# Substitutions in a minibinder against a four helix bundle protein

The starting design was a 73-residue minibinder that laid its first two helices against a helical face of its target, a four helix bundle protein.

Target sequence: MNYNLPSHLSDLPVYRKAMDIITLSRSISTYLNHDLSYLNSDGSEDNDIYFSGDIVQQSTNLAPEIINAERERYSEKKHQHLESLERLTSKLYSNCRRLERSKSNGKDFLPILKDELKKFKTLQRNWMMTL

Starting binder: SNPLTKAVVKGARELLEKYPGEAGQRVIEVAIEALIAVKGSNSPEEFLERFKEKAGDDEVKREFYEILVEILQ

The binder's Val8, Val9, Ala31, Ile32 and Leu35 gathered around the target's Phe109, and its Ile28 lay against target Leu24. Around this hydrophobic center, binder Arg13 and Lys39 formed salt bridges with target Asp115 and Asp35, respectively.

All structures and binding outcomes here were computed, not measured. Each round made two substitutions in the parent sequence, meaning the best binder up to that point.

## The hydrophobic center and its polar rim

Round 1 changed Arg13 to Phe and Leu35 to Met. The arginine had paired with target Asp115, and the leucine had packed against target Tyr31 and Phe109. The predicted association was disfavored relative to the parent sequence. No reliable pose emerged, though phenylalanine could not have kept the salt bridge.

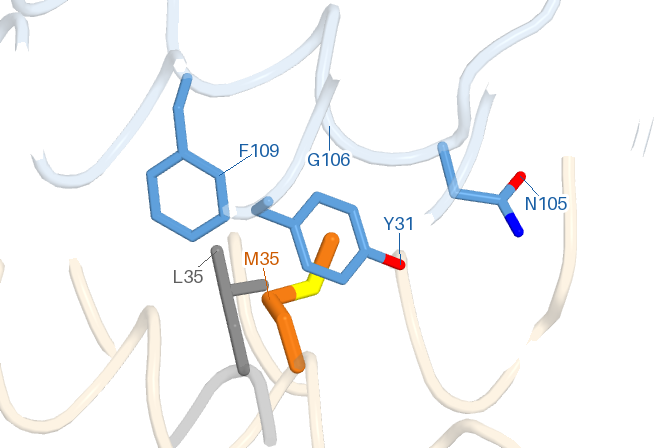
Leu35 to Met near target Tyr31 and Phe109, with the old side chain gray, the new one orange and target residues blue, as in the other close-ups. Only one of the repeated predictions is pictured each time, with dashes for its possible hydrogen bonds; the text follows the consensus of the predictions, so the two can differ.

Round 2 changed Asn2 to Asp, in a loop grazing target Asn105, and Gln25 to Leu, where helix 2 hydrogen-bonded to target Asp20. Once these substitutions were made, the modelled interaction was roughly preserved. The pose was uncertain, so the tie said little about either site.

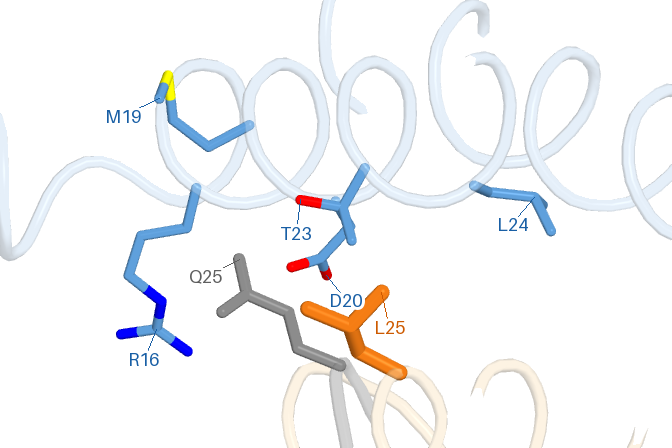
Gln25 to Leu near target Asp20, Thr23 and Leu24.

Round 3 changed Ile28 to Leu and Leu35 to Phe, helix 2 residues that had rested on target Leu24 and on target Tyr31 and Phe109, respectively. Against the parent sequence, the variant about tied on predicted affinity. Both sites stayed hydrophobic, which may explain the tie, but the binder could not be placed reliably.

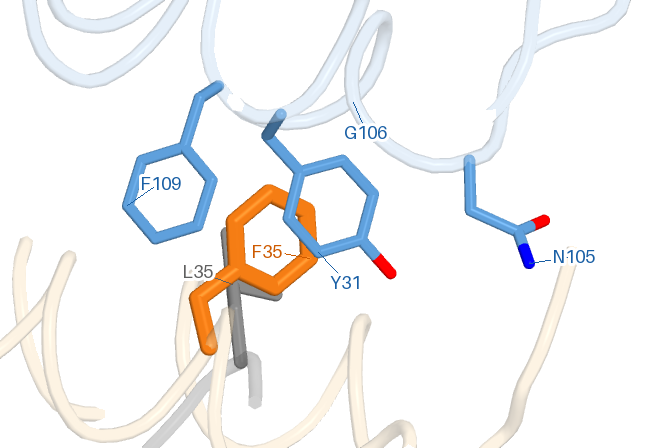
Leu35 to Phe near target Tyr31 and Phe109.

## Helix 1 and the following loop

Round 4 changed Arg13 to Asp and Gly21 to His, replacing the partner of target Asp115 and a loop residue that brushed target Asp20. The variant was predicted to perform worse against the target than its parent. Its pose was unresolved, but an acid facing Asp115 would plausibly turn attraction into repulsion.

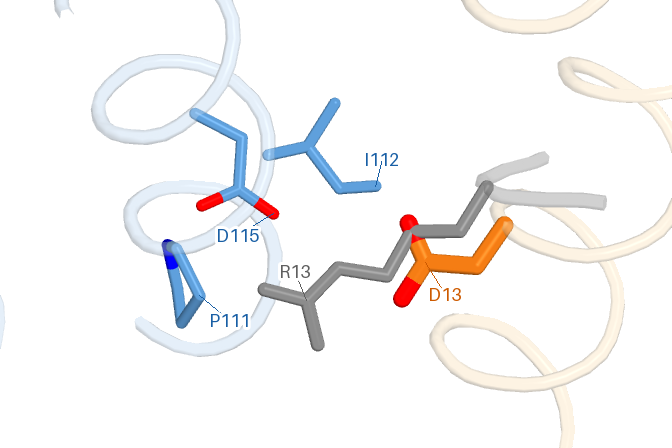
Arg13 to Asp near target Pro111, Ile112 and Asp115.

Round 5 changed Arg13 to Asn and Leu16 to Tyr. The arginine had bridged to target Asp115, while the leucine had only skimmed target Ile112. The computed association was less favorable than the parent's, with no dependable pose. A short, neutral amide may have been a poor substitute for arginine's reach and charge.

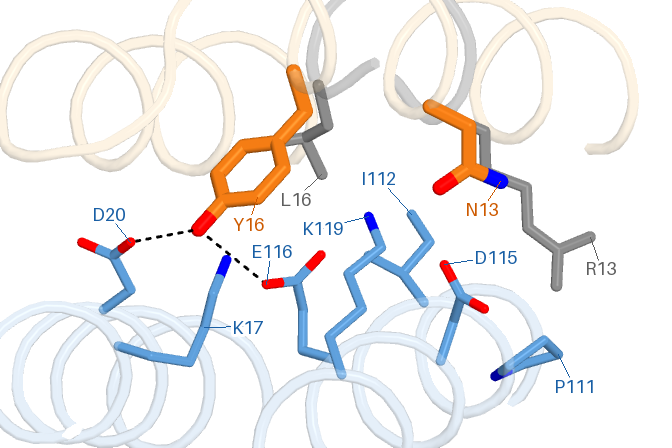
Leu16 to Tyr and Arg13 to Asn near target Ile112, Asp115 and Glu116.

Round 6 changed Arg13 to Ala and Gly21 to Asn, again at the salt bridge to target Asp115 and the light contact with target Asp20. With these in place, the predicted interaction was undermined, and the pose remained doubtful. Loss of Arg13 was the likely common cause of the declines so far, although it was never tested alone.

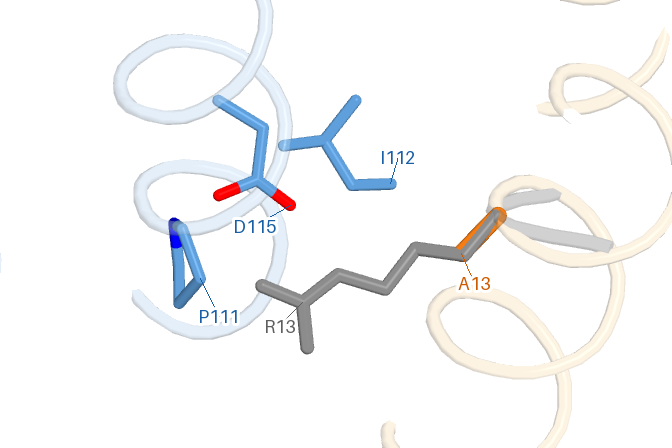
Arg13 to Ala near target Ile112 and Asp115, with the variant laid onto the earlier design's pose.

## Around target Tyr31 and Phe109

Round 7 changed Val9 to Ala and Ile36 to Met. The valine had packed on target Asp108, Phe109 and Ile112, whereas the isoleucine had no steady contact. The variant won on predicted affinity and became the parent sequence. Ala9 still touched Asp108 and Phe109 but not Ile112, and Met36 reached target Tyr31. Methionine's flexible length may have added useful packing, or the smaller alanine may have let helix 1 settle.

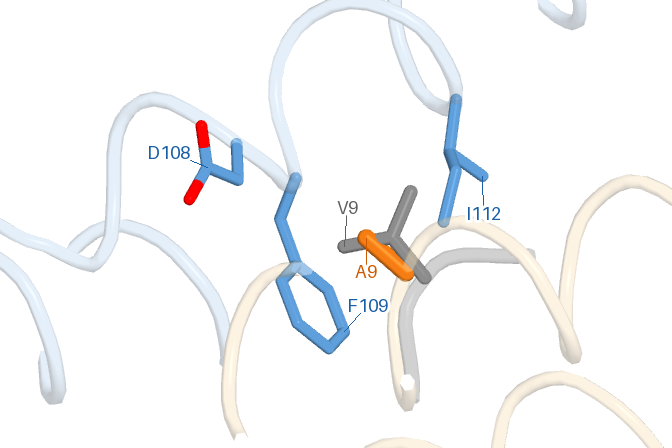
Val9 to Ala near target Asp108, Phe109 and Ile112.

Round 8 changed Ala34 to Val, which lay clear of the target, and Leu35 to Asn, which lay against target Tyr31 and Phe109. In the prediction this variant performed far better than its parent, and both substitutions were carried forward. Asn35 kept that packing and hydrogen-bonded to Tyr31, while Val34 made no steady contact.

Elsewhere, binder Thr5 gained a hydrogen bond to Tyr31, Gln25 gained one to the backbone of target Asp20, and Leu16 met target Glu116, although Ile28 eased off target Leu24. Tyrosine offers a hydroxyl as well as a ring, so a small polar neighbor may have suited it. An indirect contribution from Val34 could not be excluded.

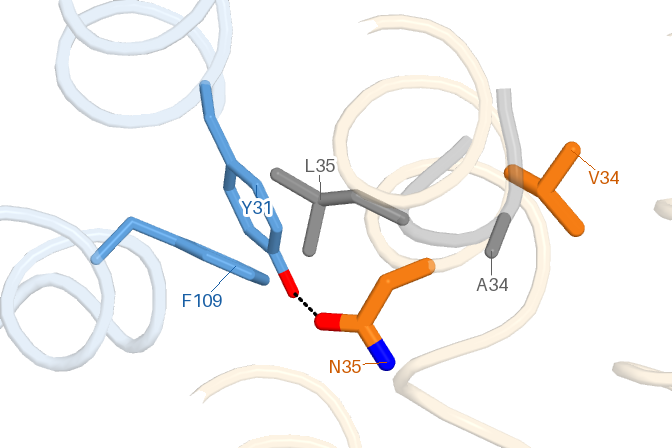
Leu35 to Asn and Ala34 to Val, with target Tyr31 and Phe109.

## The N-terminus and the start of helix 2

Round 9 changed Thr5 to Lys and Gln25 to Val. Thr5 had hydrogen-bonded to target Tyr31 and packed on target Asn105, Asp108 and Phe109; Gln25 had hydrogen-bonded to target Thr23 and the Asp20 backbone. The modelled association was strongly disfavored relative to the parent sequence. Lys5 only grazed Tyr31 and Asn105, and Val25 merely packed on target Thr23 and Leu24. Losing hydrogen bonds at both ends of the interface probably contributed.

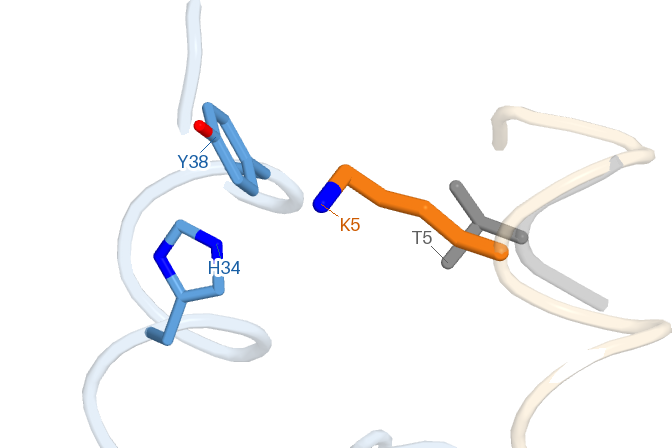
Thr5 to Lys with target His34 and Tyr38, the old binder laid onto the new pose.

Round 10 changed Asn2 to Met, at the light contact with target Asn105, and Thr5 to Lys, at the hydrogen bond to target Tyr31. Once they were made, the computed interaction was severely weakened. Met2 found no steady partner, Lys5 packed only on Asn105, and binder Ser1 lost its hydrogen bond to target Asp108. Together with round 9, this suggested that lysine was too long for threonine's niche.

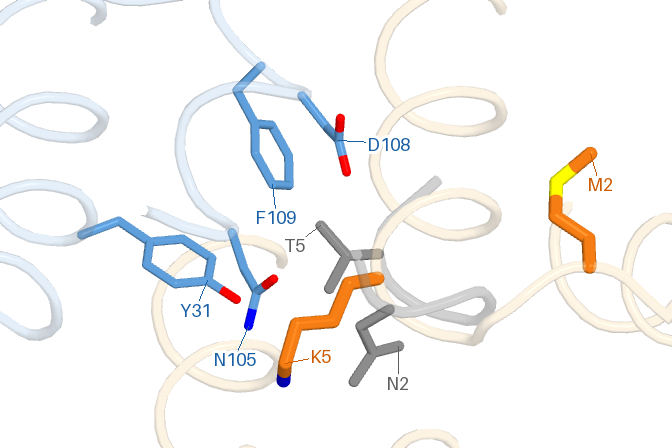
Thr5 to Lys and Asn2 to Met near target Tyr31, Asn105, Asp108 and Phe109.

Round 11 changed Glu22 to Leu and Arg26 to Ser on helix 2. Glu22 had formed a salt bridge with target Arg16, despite lying near target Asp20; Arg26 had no steady contact. The variant lost heavily to its parent on predicted affinity. Neither new residue engaged the target, and binder Thr5 lost its bond to target Tyr31. The salt bridge may have helped hold the whole binder in position.

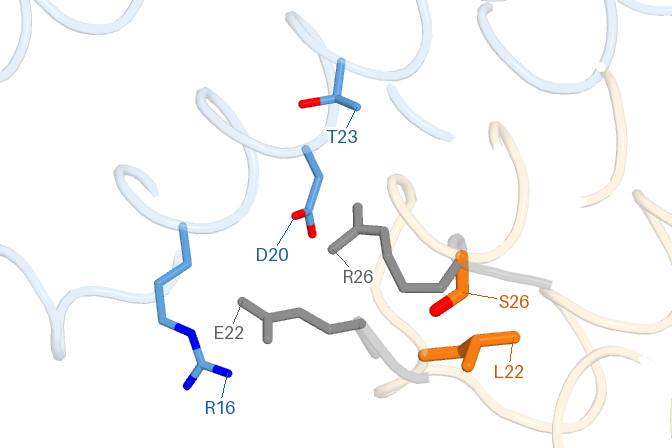
Glu22 to Leu and Arg26 to Ser near target Arg16, Asp20 and Thr23.

Round 12 changed Ser1 to Arg and Val8 to Leu. The serine had hydrogen-bonded to target Asp108, and the valine had packed on target Phe109. This binder was predicted to perform far worse than the parent sequence. Arg1 made no steady contact, while Leu8 still met Phe109. The lost bond or leucine's extra bulk could have mattered, but the contacts did not fully explain so large a drop.

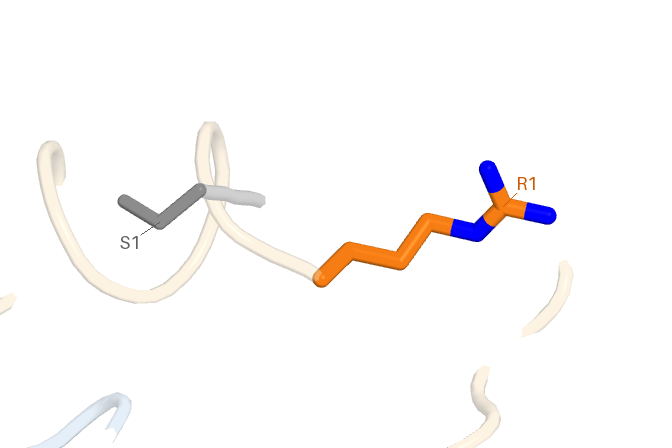
Ser1 to Arg, with the old binder laid onto the new pose and no target residue close enough to draw.

## Along the two contact helices

Round 13 changed Glu29 to His and Asn35 to Phe, residues that had hydrogen-bonded to target Thr23 and Tyr31, respectively. The predicted association was much less favorable than the parent's. His29 had no steady partner, Phe35 packed on target Phe109 and Ile112, and binder Thr5 lost its bond to Tyr31. Phenylalanine had seemed tolerable in place of leucine in round 3, but here it displaced a polar contact that it could not supply.

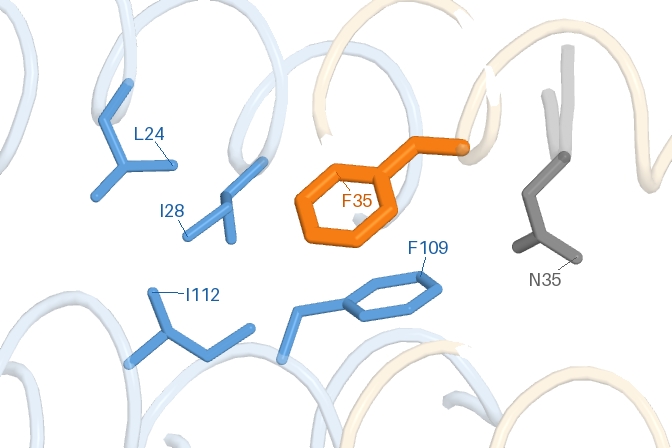
Asn35 to Phe near target Phe109 and Ile112, with the old binder laid onto the new pose.

Round 14 changed Thr5 to His and Ala12 to Val on helix 1. Thr5 had been bonded to target Tyr31, and Ala12 had lightly touched target Ile112. With both substitutions, the modelled interaction was badly undermined. No trustworthy pose emerged, so crowding by the larger side chains remained a conjecture.

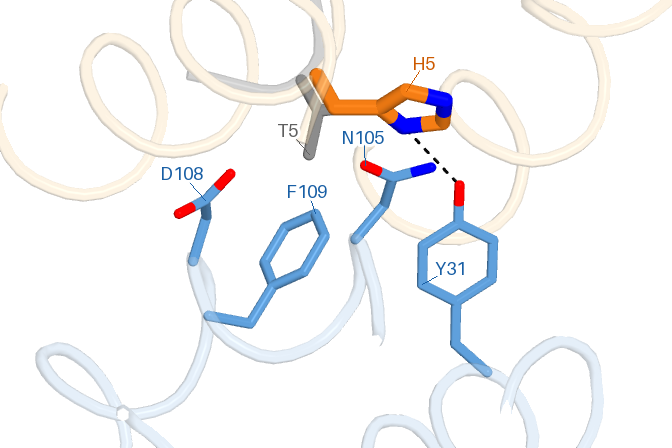
Thr5 to His near target Tyr31, Asn105, Asp108 and Phe109.

Round 15 changed Lys6 to Leu and Glu22 to Tyr, which had formed salt bridges with target Asp108 and Arg16, respectively. Against the parent sequence, the variant lost by a wide margin on predicted affinity. Leu6 packed on Asp108, and Tyr22 just brushed target Asp20. Binder Ile28 gained packing on target Leu24 and Ile112, but this apparently could not replace the charge pairs.

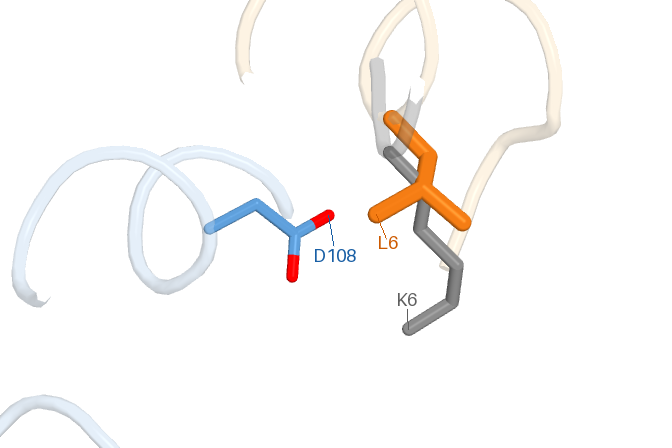
Lys6 to Leu beside target Asp108.

Round 16 changed Arg13 to Glu and Ile32 to Val. Arg13 had packed on target Pro111 and Ile112 while bridging to Asp115, and Ile32 had packed on target Ser27, Tyr31 and Phe109. The variant performed far worse than its parent in the computation and had no convincing pose. Repulsion from Asp115 and thinner central packing were both plausible causes.

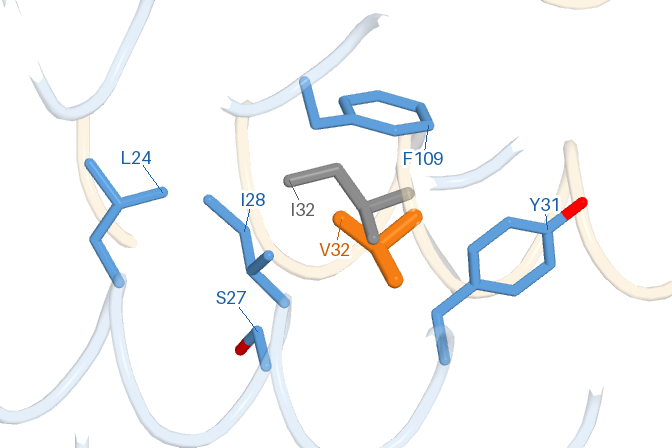
Ile32 to Val near target Ser27, Tyr31 and Phe109.

Round 17 changed Glu22 to Gln, at the salt bridge with target Arg16, and Asn35 to Arg, at the hydrogen bond with target Tyr31. The predicted association was disfavored relative to the parent sequence. Gln22 made no steady contact. Arg35 packed on Tyr31 and Phe109 without the hydrogen bond, and binder Thr5 lost its own bond to Tyr31. Polarity alone seemed insufficient: charge probably mattered at position 22 and size at 35.

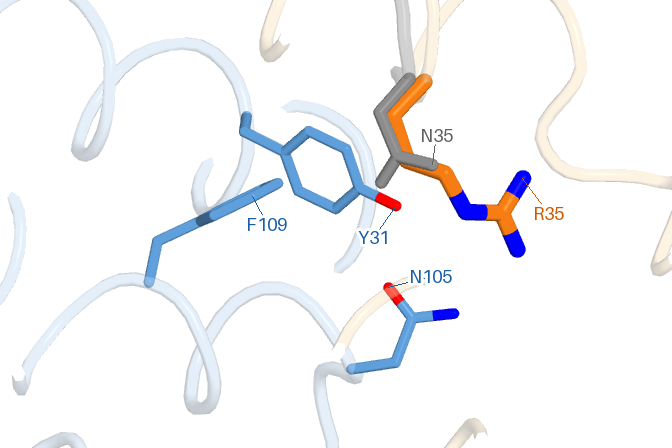
Asn35 to Arg near target Tyr31, Asn105 and Phe109.

Round 18 changed Asn2 to Lys and Ile28 to Val. Asn2 had grazed target Asn105, and Ile28 had grazed target Leu24 and Ile112. Once these were made, the modelled interaction stayed about level, and the parent sequence was retained. Lys2 made a backbone hydrogen bond to Asn105, Val28 kept the same faint contacts, and binder Lys39 gained a hydrogen bond to target His34. Both substituted sites appeared peripheral.

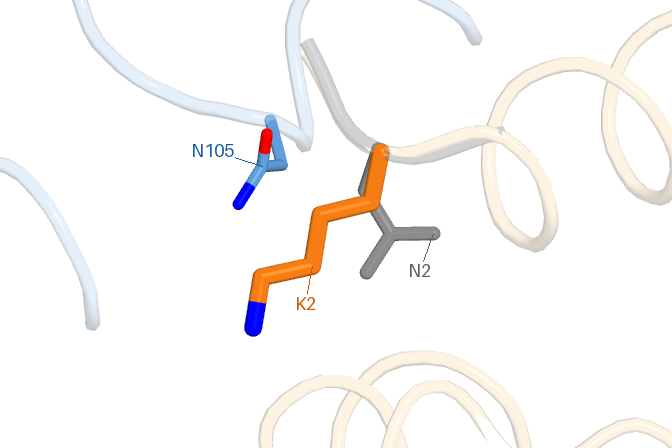
Asn2 to Lys beside target Asn105.

## The whole interface

The best design was the round 8 variant, carrying Val9 to Ala, Ala34 to Val, Leu35 to Asn and Ile36 to Met. It was predicted to bind far better than the starting design, with a confidently modelled interface.

Final binder: SNPLTKAVAKGARELLEKYPGEAGQRVIEVAIEVNMAVKGSNSPEEFLERFKEKAGDDEVKREFYEILVEILQ

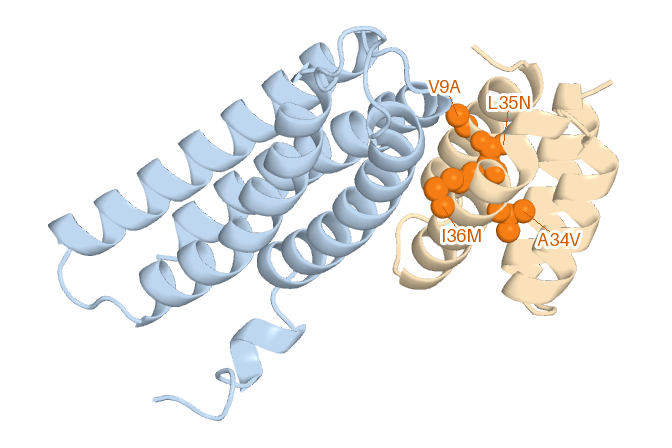
The final complex, with the target pale blue, the binder pale orange and side chains that differ from the start as orange spheres.

The predictions favored a binder that covered target Phe109 and Tyr31 with modest hydrophobic side chains (Val8, Ala9, Ile32 and Met36) and offered Tyr31 small hydrogen-bonding partners (Thr5 and Asn35). Around that center they favored complementary charges: binder Lys6, Arg13 and Lys39 opposite target Asp108, Asp115 and Asp35, and binder Glu22 opposite target Arg16. Binder Ser1 added a hydrogen bond to target Asp108, and Gln25 and Glu29 bonded to the target's Asp20 and Thr23 region. Binder positions 2 and 28 looked more tolerant.

Because substitutions came in pairs, these preferences were inferred from patterns across rounds. On that evidence, the changes to avoid were replacing Thr5 or Asn35 with bulky residues, removing or reversing the charge of Arg13, and trading the rim's salt bridges for neutral side chains.